Mutating a nanobody against a butterfly lipocalin-domain protein

The target was a lipocalin/cytosolic fatty-acid binding domain-containing protein from Papilionoidea.

Target sequence: MYKNMVILFLFKIVQSQILQFGNCSNITTMDYFQIDKFLGKWYVIEQYPVWYEEDGHCAFKVFELCERRVRIQSGYVKDKIQYIVTVNSTYYSGDDAIFEIEKNNIDPVGVPLSVITTDYANYSLLYGCRVNENLQLKYMTAWILSRSLTLSPDILETAYRELNAIPDASSGYLQTVDHNESKCAYQWTAEIHAVNTSTND

Starting nanobody sequence: QLQLVETGGGLVKPGGSLRLSCVVSGFEVLFYYMAWVRQAPGKELEWVSSIFDAFDVKYYEDSVKGRFTISTDNAKNTLYLQMSSLKPEDTAVYYCARNPFGPFSSKYWGQGTQVTVSS

The predicted pose of the binder on its target:
């Protein structure tokens, strides 16, 4: 029964997330990733739907090194309120270019963020996948990021080819983020941080 | 048509127990991050507990850990909150919600059920 219902949802496009049957494919991340060049602010040009950003505009991410962790802030504007969702991740220099999301009550699935490619100065392609082995159900994420509010068509085409080369991934799931100045105006900021959670369940 | 309907609230003495139910239609609770949120009189909304059943994840706010248990019955598409060792501080309207931390969570809330803990 669940298998048939999930298949139907996939064809109807899940409004807040990309869920598919199947296992996660192995992900090849960028070689020789330099975290110090990657840090700072990135505007989201296109992304897979993210449940806490549905119908939001002007999405951005900020990566900050805090002690031995990388803090990830995901910002967006809706109805003149800027929302900032903050999660912590771990990254070890010399390892694969993966930010492992620390257990938290804000992002319960905690899909790891893999840096597929970046030139540090213009664009980045991030992708992630996490599977529930028992249900064979996977949650997929993707972001095309830019240091600027726009990205040239040539770079976008390159990012699409790179994303489409990942099995089961598709540039067809991407949604364009609107950065129109009038939609980015806000009067209030709402910060959303994880509450204290036990790691001993 | 999305609909979330909370039931099971009531008046109970301190130390007592209640089970809240949220019957959902329009989507499958298994595939969404679901939560209980509460609002005491004159206070801000407070996240209580959440569950993402498809990924075997449950979280509890510190003041309710060990006293409250969140669960689902996927066959009935229903979310539960089992409350034990109730305190006067638990007095509030309890809401069932989808995507409790997103700006869209207010669109996917029920009407609430009153829980009153008083001698």
């Amino acid at each position: 029964m669940y298998k048939n219902m999930v298949i139907l949802f996939l064809f109807k496009i899940v409004q807040s997330q990309i869920l598919q049957f199947g296992n996660c494919s192995n992900i090849t991340t960028m070689d020789y990733f330099q975290i110090d060049k990657f840090l700072g602010k990135w505007y989201v040009i296109e992304q897979y739907p993210v449940w806490y950003e549905e119908d939001g505009h002007c999405a951005f991410k900020v990566f900050e090194l805090c002690e031995r962790r990388v803090r990830i802030q995901s910002g967006y504007v809706k109805d003149k309120i800027q929302y900032i969702v903050t999660v912590n991740s771990t990254y070890y220099s010399g390892d694969d270019a993966i930010f492992e999301i620390e257990k938290n009550n804000i992002d319960p699935v905690g899909v790891p963020l893999s840096v597929i490619t970046t030139d540090y100065a213009n664009y980045s392609l991030l992708y992630g996948c996490r599977v529930n082995e028992n249900l064979q159900l996977k949650y997929m994420t993707a972001w095309i990021l830019s240091r600027s509010l726009t990205l040239s068509p040539d770079i976008l085409e390159t990012a699409y080819r790179e994303l489409n080369a990942i099995p089961d991934a598709s540039s067809g799931y991407l949604q364009t983020v609107d950065h129109n100045e009038s939609k980015c105006a806000y009067q209030w900021t709402a910060e959303i941080h994880a509450v204290n959670t036990s790691t001993n369940d | 048509q999305l609909q979330l309907v909370e039931t099971g609230g009531g008046l109970v003495k301190p130390g007592g127990s209640l089970r809240l139910s949220c019957v959902v239609s329009g989507f499958e609770v298994l595939f969404y991050y679901m939560a209980w949120v509460r609002q005491a009189p004159g206070k801000e909304l407070e996240w209580v507990s959440s569950i993402f059943d498809a990924f075997d994840v449950k979280y509890y706010e510190d003041s309710v850990k060990g006293r409250f248990t969140i669960s689902t019955d996927n066959a009935k598409n229903t979310l539960y909150l089992q409350m034990s060792s109730l305190k006067p501080e638990d007095t509030a309207v309890y809401y069932c919600a989808r995507n409790p931390f997103g700006p869209f969570s207010s669109k996917y809330w029920g009407q609430g059920t009153q829980v009153t803990v008083s001698s």

Binding was never measured; every structure and outcome described here was predicted by computation.

1. The starting nanobody served as the template, meaning the best design so far, and received E28P/Y33P/G102P. In CDR1, Glu28 had rested on target Phe9, while Tyr33 had contacted target Trp51, Asn105, Ile106 and Pro108 and hydrogen-bonded to the Asn105 backbone. CDR3 Gly102 had grazed target Tyr52 and Tyr76. The design was predicted to bind less strongly than the template. No reliable pose emerged; losing the tyrosine or constraining the loops with prolines may have contributed.

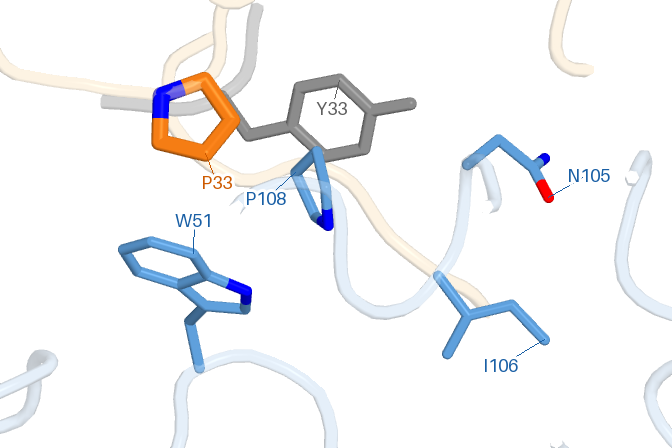
Y33P beside target Trp51, Asn105, Ile106 and Pro108, with the old side chain gray, the new one orange and target residues blue. Each close-up shows one of several predicted models, with close polar atoms joined by dashes; the text follows the consensus of the predictions, so the two can differ.

2. Y33I/A54T/G102Y altered the same tyrosine and glycine, plus CDR2 Ala54, whose backbone had hydrogen-bonded to target Asn132. This design bound less tightly than the template in the prediction. Its placement was uncertain, leaving the missing ring at 33 and added bulk elsewhere as possible causes.

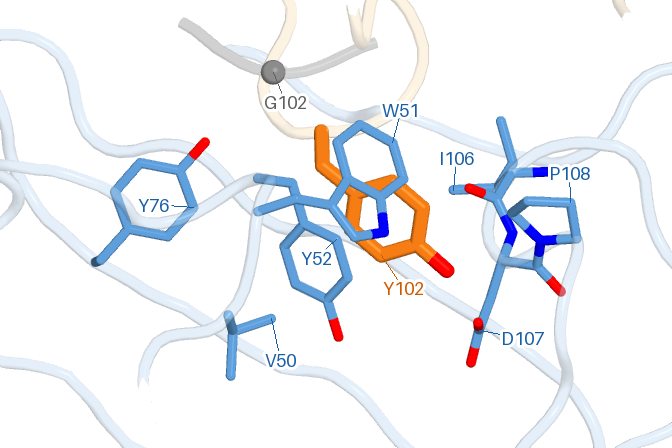
G102Y laid onto the template's pose, near target Trp51, Tyr52 and Tyr76.

3. Y33F/A54Y/N99L removed the Tyr33 hydroxyl, enlarged Ala54 and replaced CDR3 Asn99, which had leaned on target Trp51. Predicted binding fell sharply, and the complex could not be modelled with confidence. Phenylalanine cannot make tyrosine's side-chain hydrogen bond, although either accompanying mutation could also have been responsible.

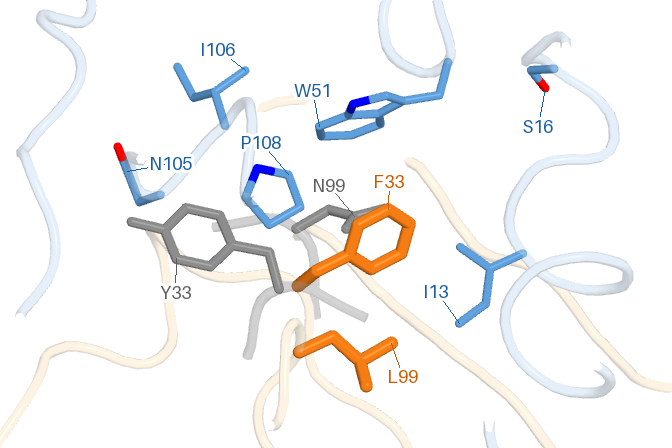
Y33F/N99L near target Trp51, Asn105, Ile106 and Pro108.

4. Y33I/N99D/P103G changed both of those neighbours of target Trp51, along with CDR3 Pro103, which had lain against target Tyr76, Lys78 and Tyr83. The modelled nanobody bound far more loosely, with no dependable pose. Every design so far had replaced Tyr33, suggesting that it mattered, though none had changed it alone.

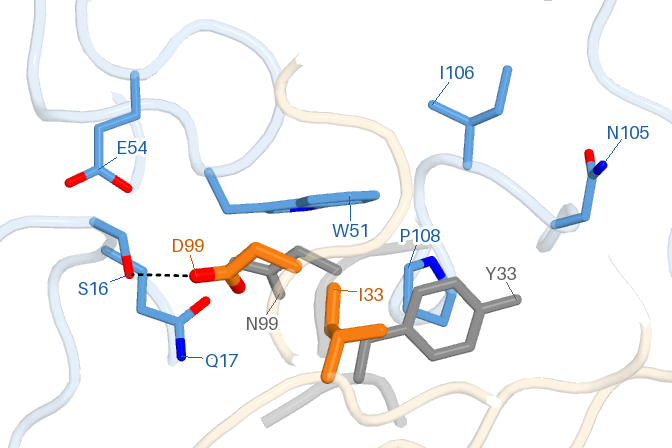
Y33I/N99D near target Trp51, Glu54, Asn105 and Pro108.

5. D56S replaced a CDR2 aspartate that had only brushed target Asn132 and Asn134. After this mutation, computed affinity was about the same, and the template was kept. Ser56 still skimmed target Asn132, so the charge at this peripheral position probably contributed little.

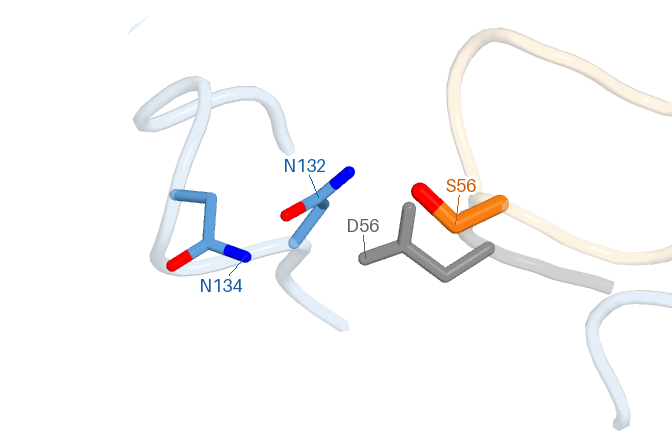
D56S beside target Asn132 and Asn134.

6. Y59F removed the hydroxyl from CDR2 Tyr59, which had sat against target Lys103, Asn104, Asn105, Pro108 and Thr197 and hydrogen-bonded to the Asn104 backbone. The design was predicted to bind more strongly and became the template. Phe59 gave up the hydrogen bond, kept the packing and added target Ser198. The ring was probably the useful part: a hydroxyl must shed water to enter an interface, and its bond does not always repay that cost.

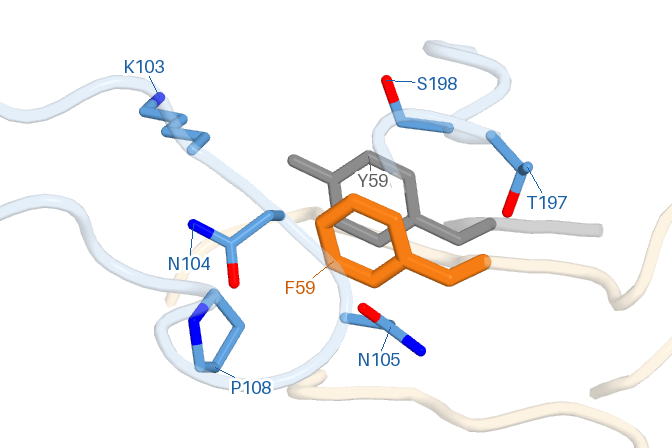
Y59F among target Lys103, Asn104, Asn105, Pro108, Thr197 and Ser198.

7. V57A/N99D/P103V spanned CDR2 and CDR3. In the template, Val57 had touched target Pro108, Asn99 had contacted target Trp51 and hydrogen-bonded to Glu54, and Pro103 had met target Lys78 and Tyr83. The design bound more tightly in the model, and all three mutations were carried forward. Ala57 and Asp99 kept their packing partners, while Val103 merely grazed target Lys78. Binder Phe55 gained target Leu137, and binder Pro100 gained target Trp51. This added packing may have outweighed repulsion between Asp99 and target Glu54, but no single mutation could be credited.

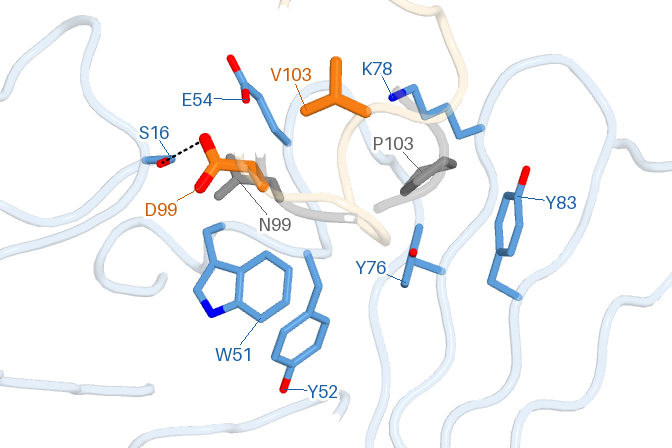
N99D/P103V near target Trp51, Glu54, Lys78 and Tyr83.

8. F101Y/G102P altered CDR3, where Phe101 had contacted target Trp51, Asn105 and Ile106, and Gly102 had brushed target Tyr52. Predicted binding stayed roughly level, so neither mutation was retained. Tyr101 traded target Asn105 for Ile192, and Pro102 settled against target Tyr52 and Tyr83. The extra packing brought no evident benefit, for reasons the contacts did not reveal.

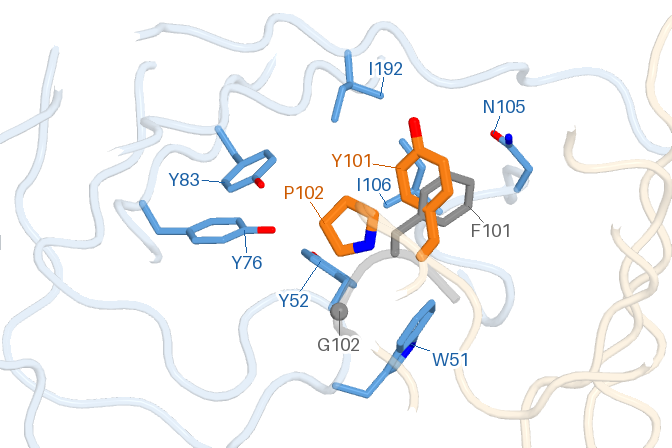
F101Y/G102P among target Trp51, Tyr52, Tyr83, Ile106 and Ile192.

9. F55M replaced a CDR2 ring that had nestled among target Leu19, Val109, Asn132, Leu137 and Tyr139, with its backbone hydrogen-bonded to target Lys103. The nanobody was computed to bind far more loosely. The pose shifted, and Met55 contacted target Val109, Arg130, Val131 and Tyr139 without that hydrogen bond. This largely hydrophobic site apparently needed a broad, rigid ring, which flexible methionine could not imitate.

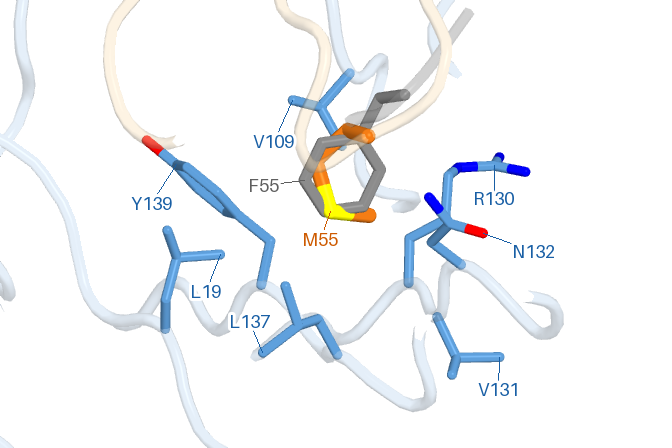
F55M among target Leu19, Val109, Leu137 and Tyr139.

10. F59Q put a polar amide where binder Phe59 had covered target Lys103, Asn104, Asn105, Pro108 and Thr197. After the mutation, predicted affinity was much lower, and no trustworthy pose remained. Despite its many polar residues, this patch seemed to prefer a flat aromatic face.

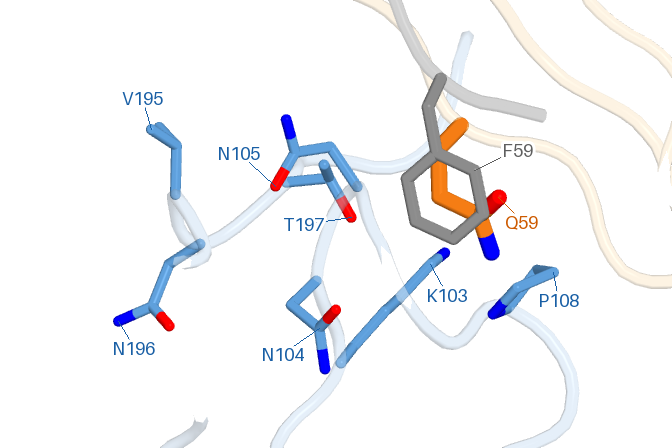
F59Q near target Lys103, Asn104, Asn105, Pro108 and Thr197.

11. D56N/F59V neutralized Asp56, which had lightly touched target Asn132, and shrank Phe59 on the patch around target Pro108. The design was expected to bind much less strongly than the template and could not be placed reliably. Since position 56 had earlier tolerated losing its charge, the likelier cause was valine, hydrophobic but probably too short to replace the ring.

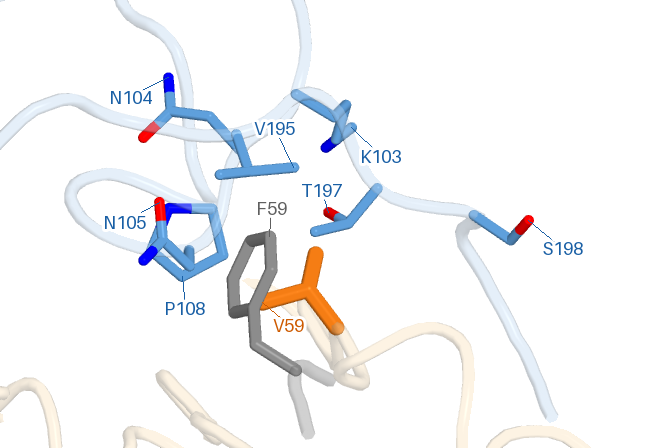
F59V near target Asn104, Asn105, Pro108 and Thr197.

12. F59T offered the same patch a small hydroxyl-bearing side chain in place of phenylalanine. This design bound far less tightly than the template in the prediction, again without a credible pose. Threonine resembles valine in shape, which strengthened the inference that position 59 needed aromatic bulk.

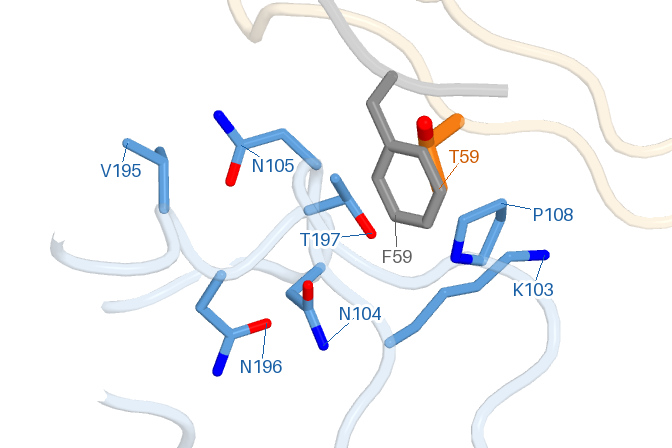
F59T near target Asn104, Asn105, Pro108 and Thr197.

13. A57L enlarged the CDR2 alanine that had touched target Pro108. Modelled binding dropped steeply. Leu57 still reached that proline, but binder Phe55 exchanged target Leu137 for Val131, and binder Phe101 lost target Trp51. The larger side chain may have disturbed how these rings were seated, consistent with the earlier gain in the design containing V57A.

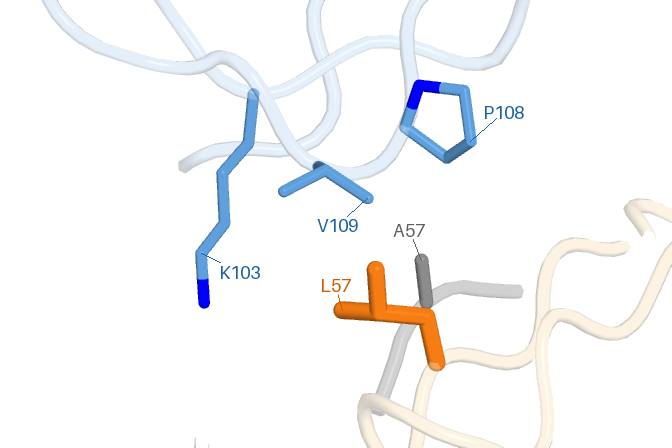
A57L beside target Lys103, Pro108 and Val109.

14. S105P/S106G replaced two CDR3 serines that had made no lasting contact with the target. The nanobody was predicted to bind more tightly and became the template. Neither new residue held a steady contact, but binder Phe101 gained target Tyr76 and Val85. Binder Pro100 and Phe101 left target Trp51, and binder Asp99 no longer sat close to the like charge of target Glu54. Proline followed by glycine often favors a turn, so the pair may have acted by reshaping the loop.

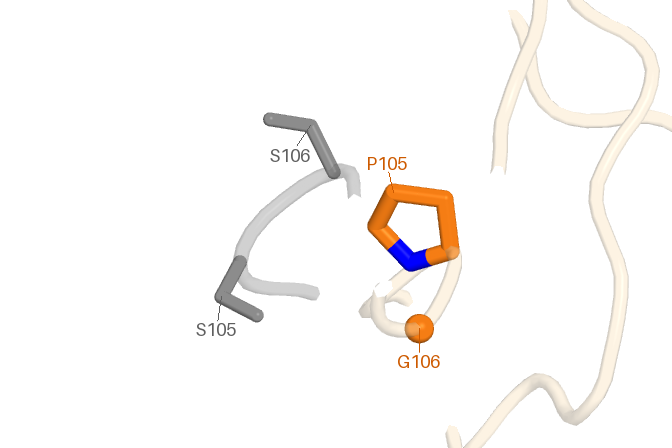
S105P/S106G with the old binder laid onto the new pose and no target residue near enough to draw.

15. Y32L/K58R/F59Y changed Tyr32, which had grazed target Gln17, Lys58, which had lacked a steady partner, and Phe59 on its patch around target Pro108. After these mutations, computed affinity was much lower. Leu32 had no stable contact, Arg58 brushed target Ser198 and Thr199, and Tyr59 lost target Lys103 while hydrogen-bonding to the Pro108 backbone. Binder Lys65, Pro100 and Phe104 gained target Thr197, Trp51 and Ile81, respectively, but binder Phe101 lost target Tyr76. Restoring the hydroxyl plausibly contributed, given design 6, though the contacts did not explain so large a loss.

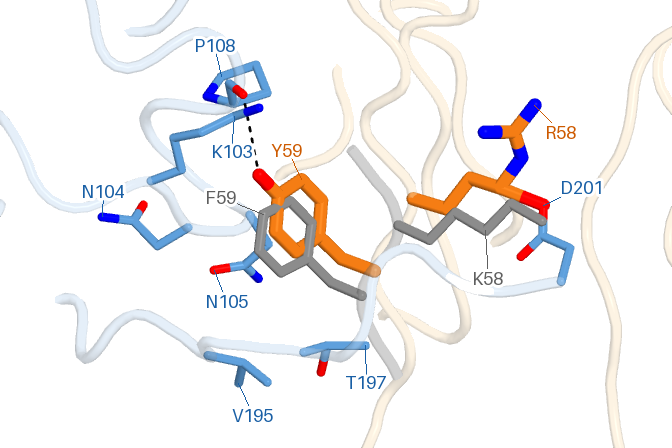
K58R/F59Y near target Lys103, Asn104, Pro108 and Thr197.

16. A54Y/F104S/K107L replaced Ala54, whose backbone had bonded to target Asn132, and two CDR3 residues: Phe104 had rested on target Tyr83, and Lys107 had formed a salt bridge with target Glu54. The design was predicted to bind far less strongly than the template, and its pose was unresolved. Crowding at 54, the lost ring or the lost charge pair could each have been to blame.

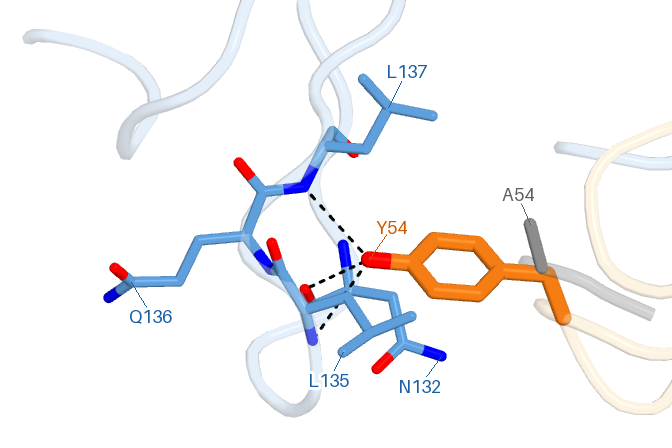
A54Y near target Asn132, Leu135, Gln136 and Leu137.

Design 14 was the best overall. It carried V57A/Y59F/N99D/P103V/S105P/S106G, had a confidently modelled interface and was predicted to bind far better than the starting nanobody.

Final sequence: QLQLVETGGGLVKPGGSLRLSCVVSGFEVLFYYMAWVRQAPGKELEWVSSIFDAFDAKFYEDSVKGRFTISTDNAKNTLYLQMSSLKPEDTAVYYCARDPFGVFPGKYWGQGTQVTVSS

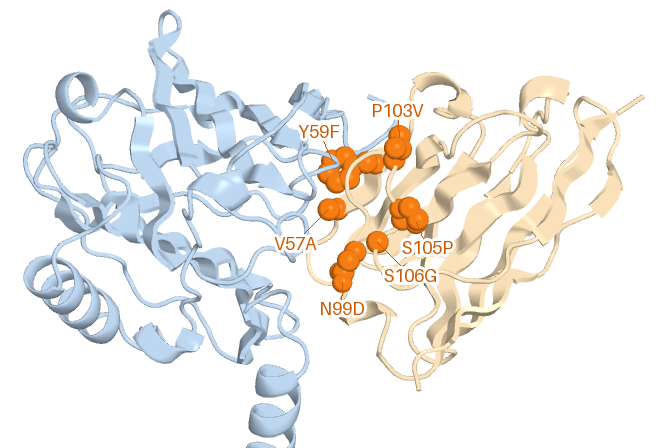
The final complex, with the target pale blue, the binder pale orange and side chains differing from the start as orange spheres.

Against this target, the predictions favored an interface carried by aromatic rings. The clearest cases were binder Phe55, among target Leu19, Val109, Leu137 and Tyr139, and binder Phe59, across target Lys103 to Asn105, Pro108 and Thr197. Between them, a small residue suited position 57. Less direct evidence supported binder Tyr33 against target Trp51 and Asn105, a small residue at 54, rings at 101 and 104 near target Tyr83, and Lys107 opposite target Glu54. Away from the contact surface, the predictions also favored the Pro105 and Gly106 pair in CDR3. They disfavored methionine at 55, leucine at 57, every nonaromatic residue tried at 59, and every combination that replaced Tyr33 or enlarged Ala54.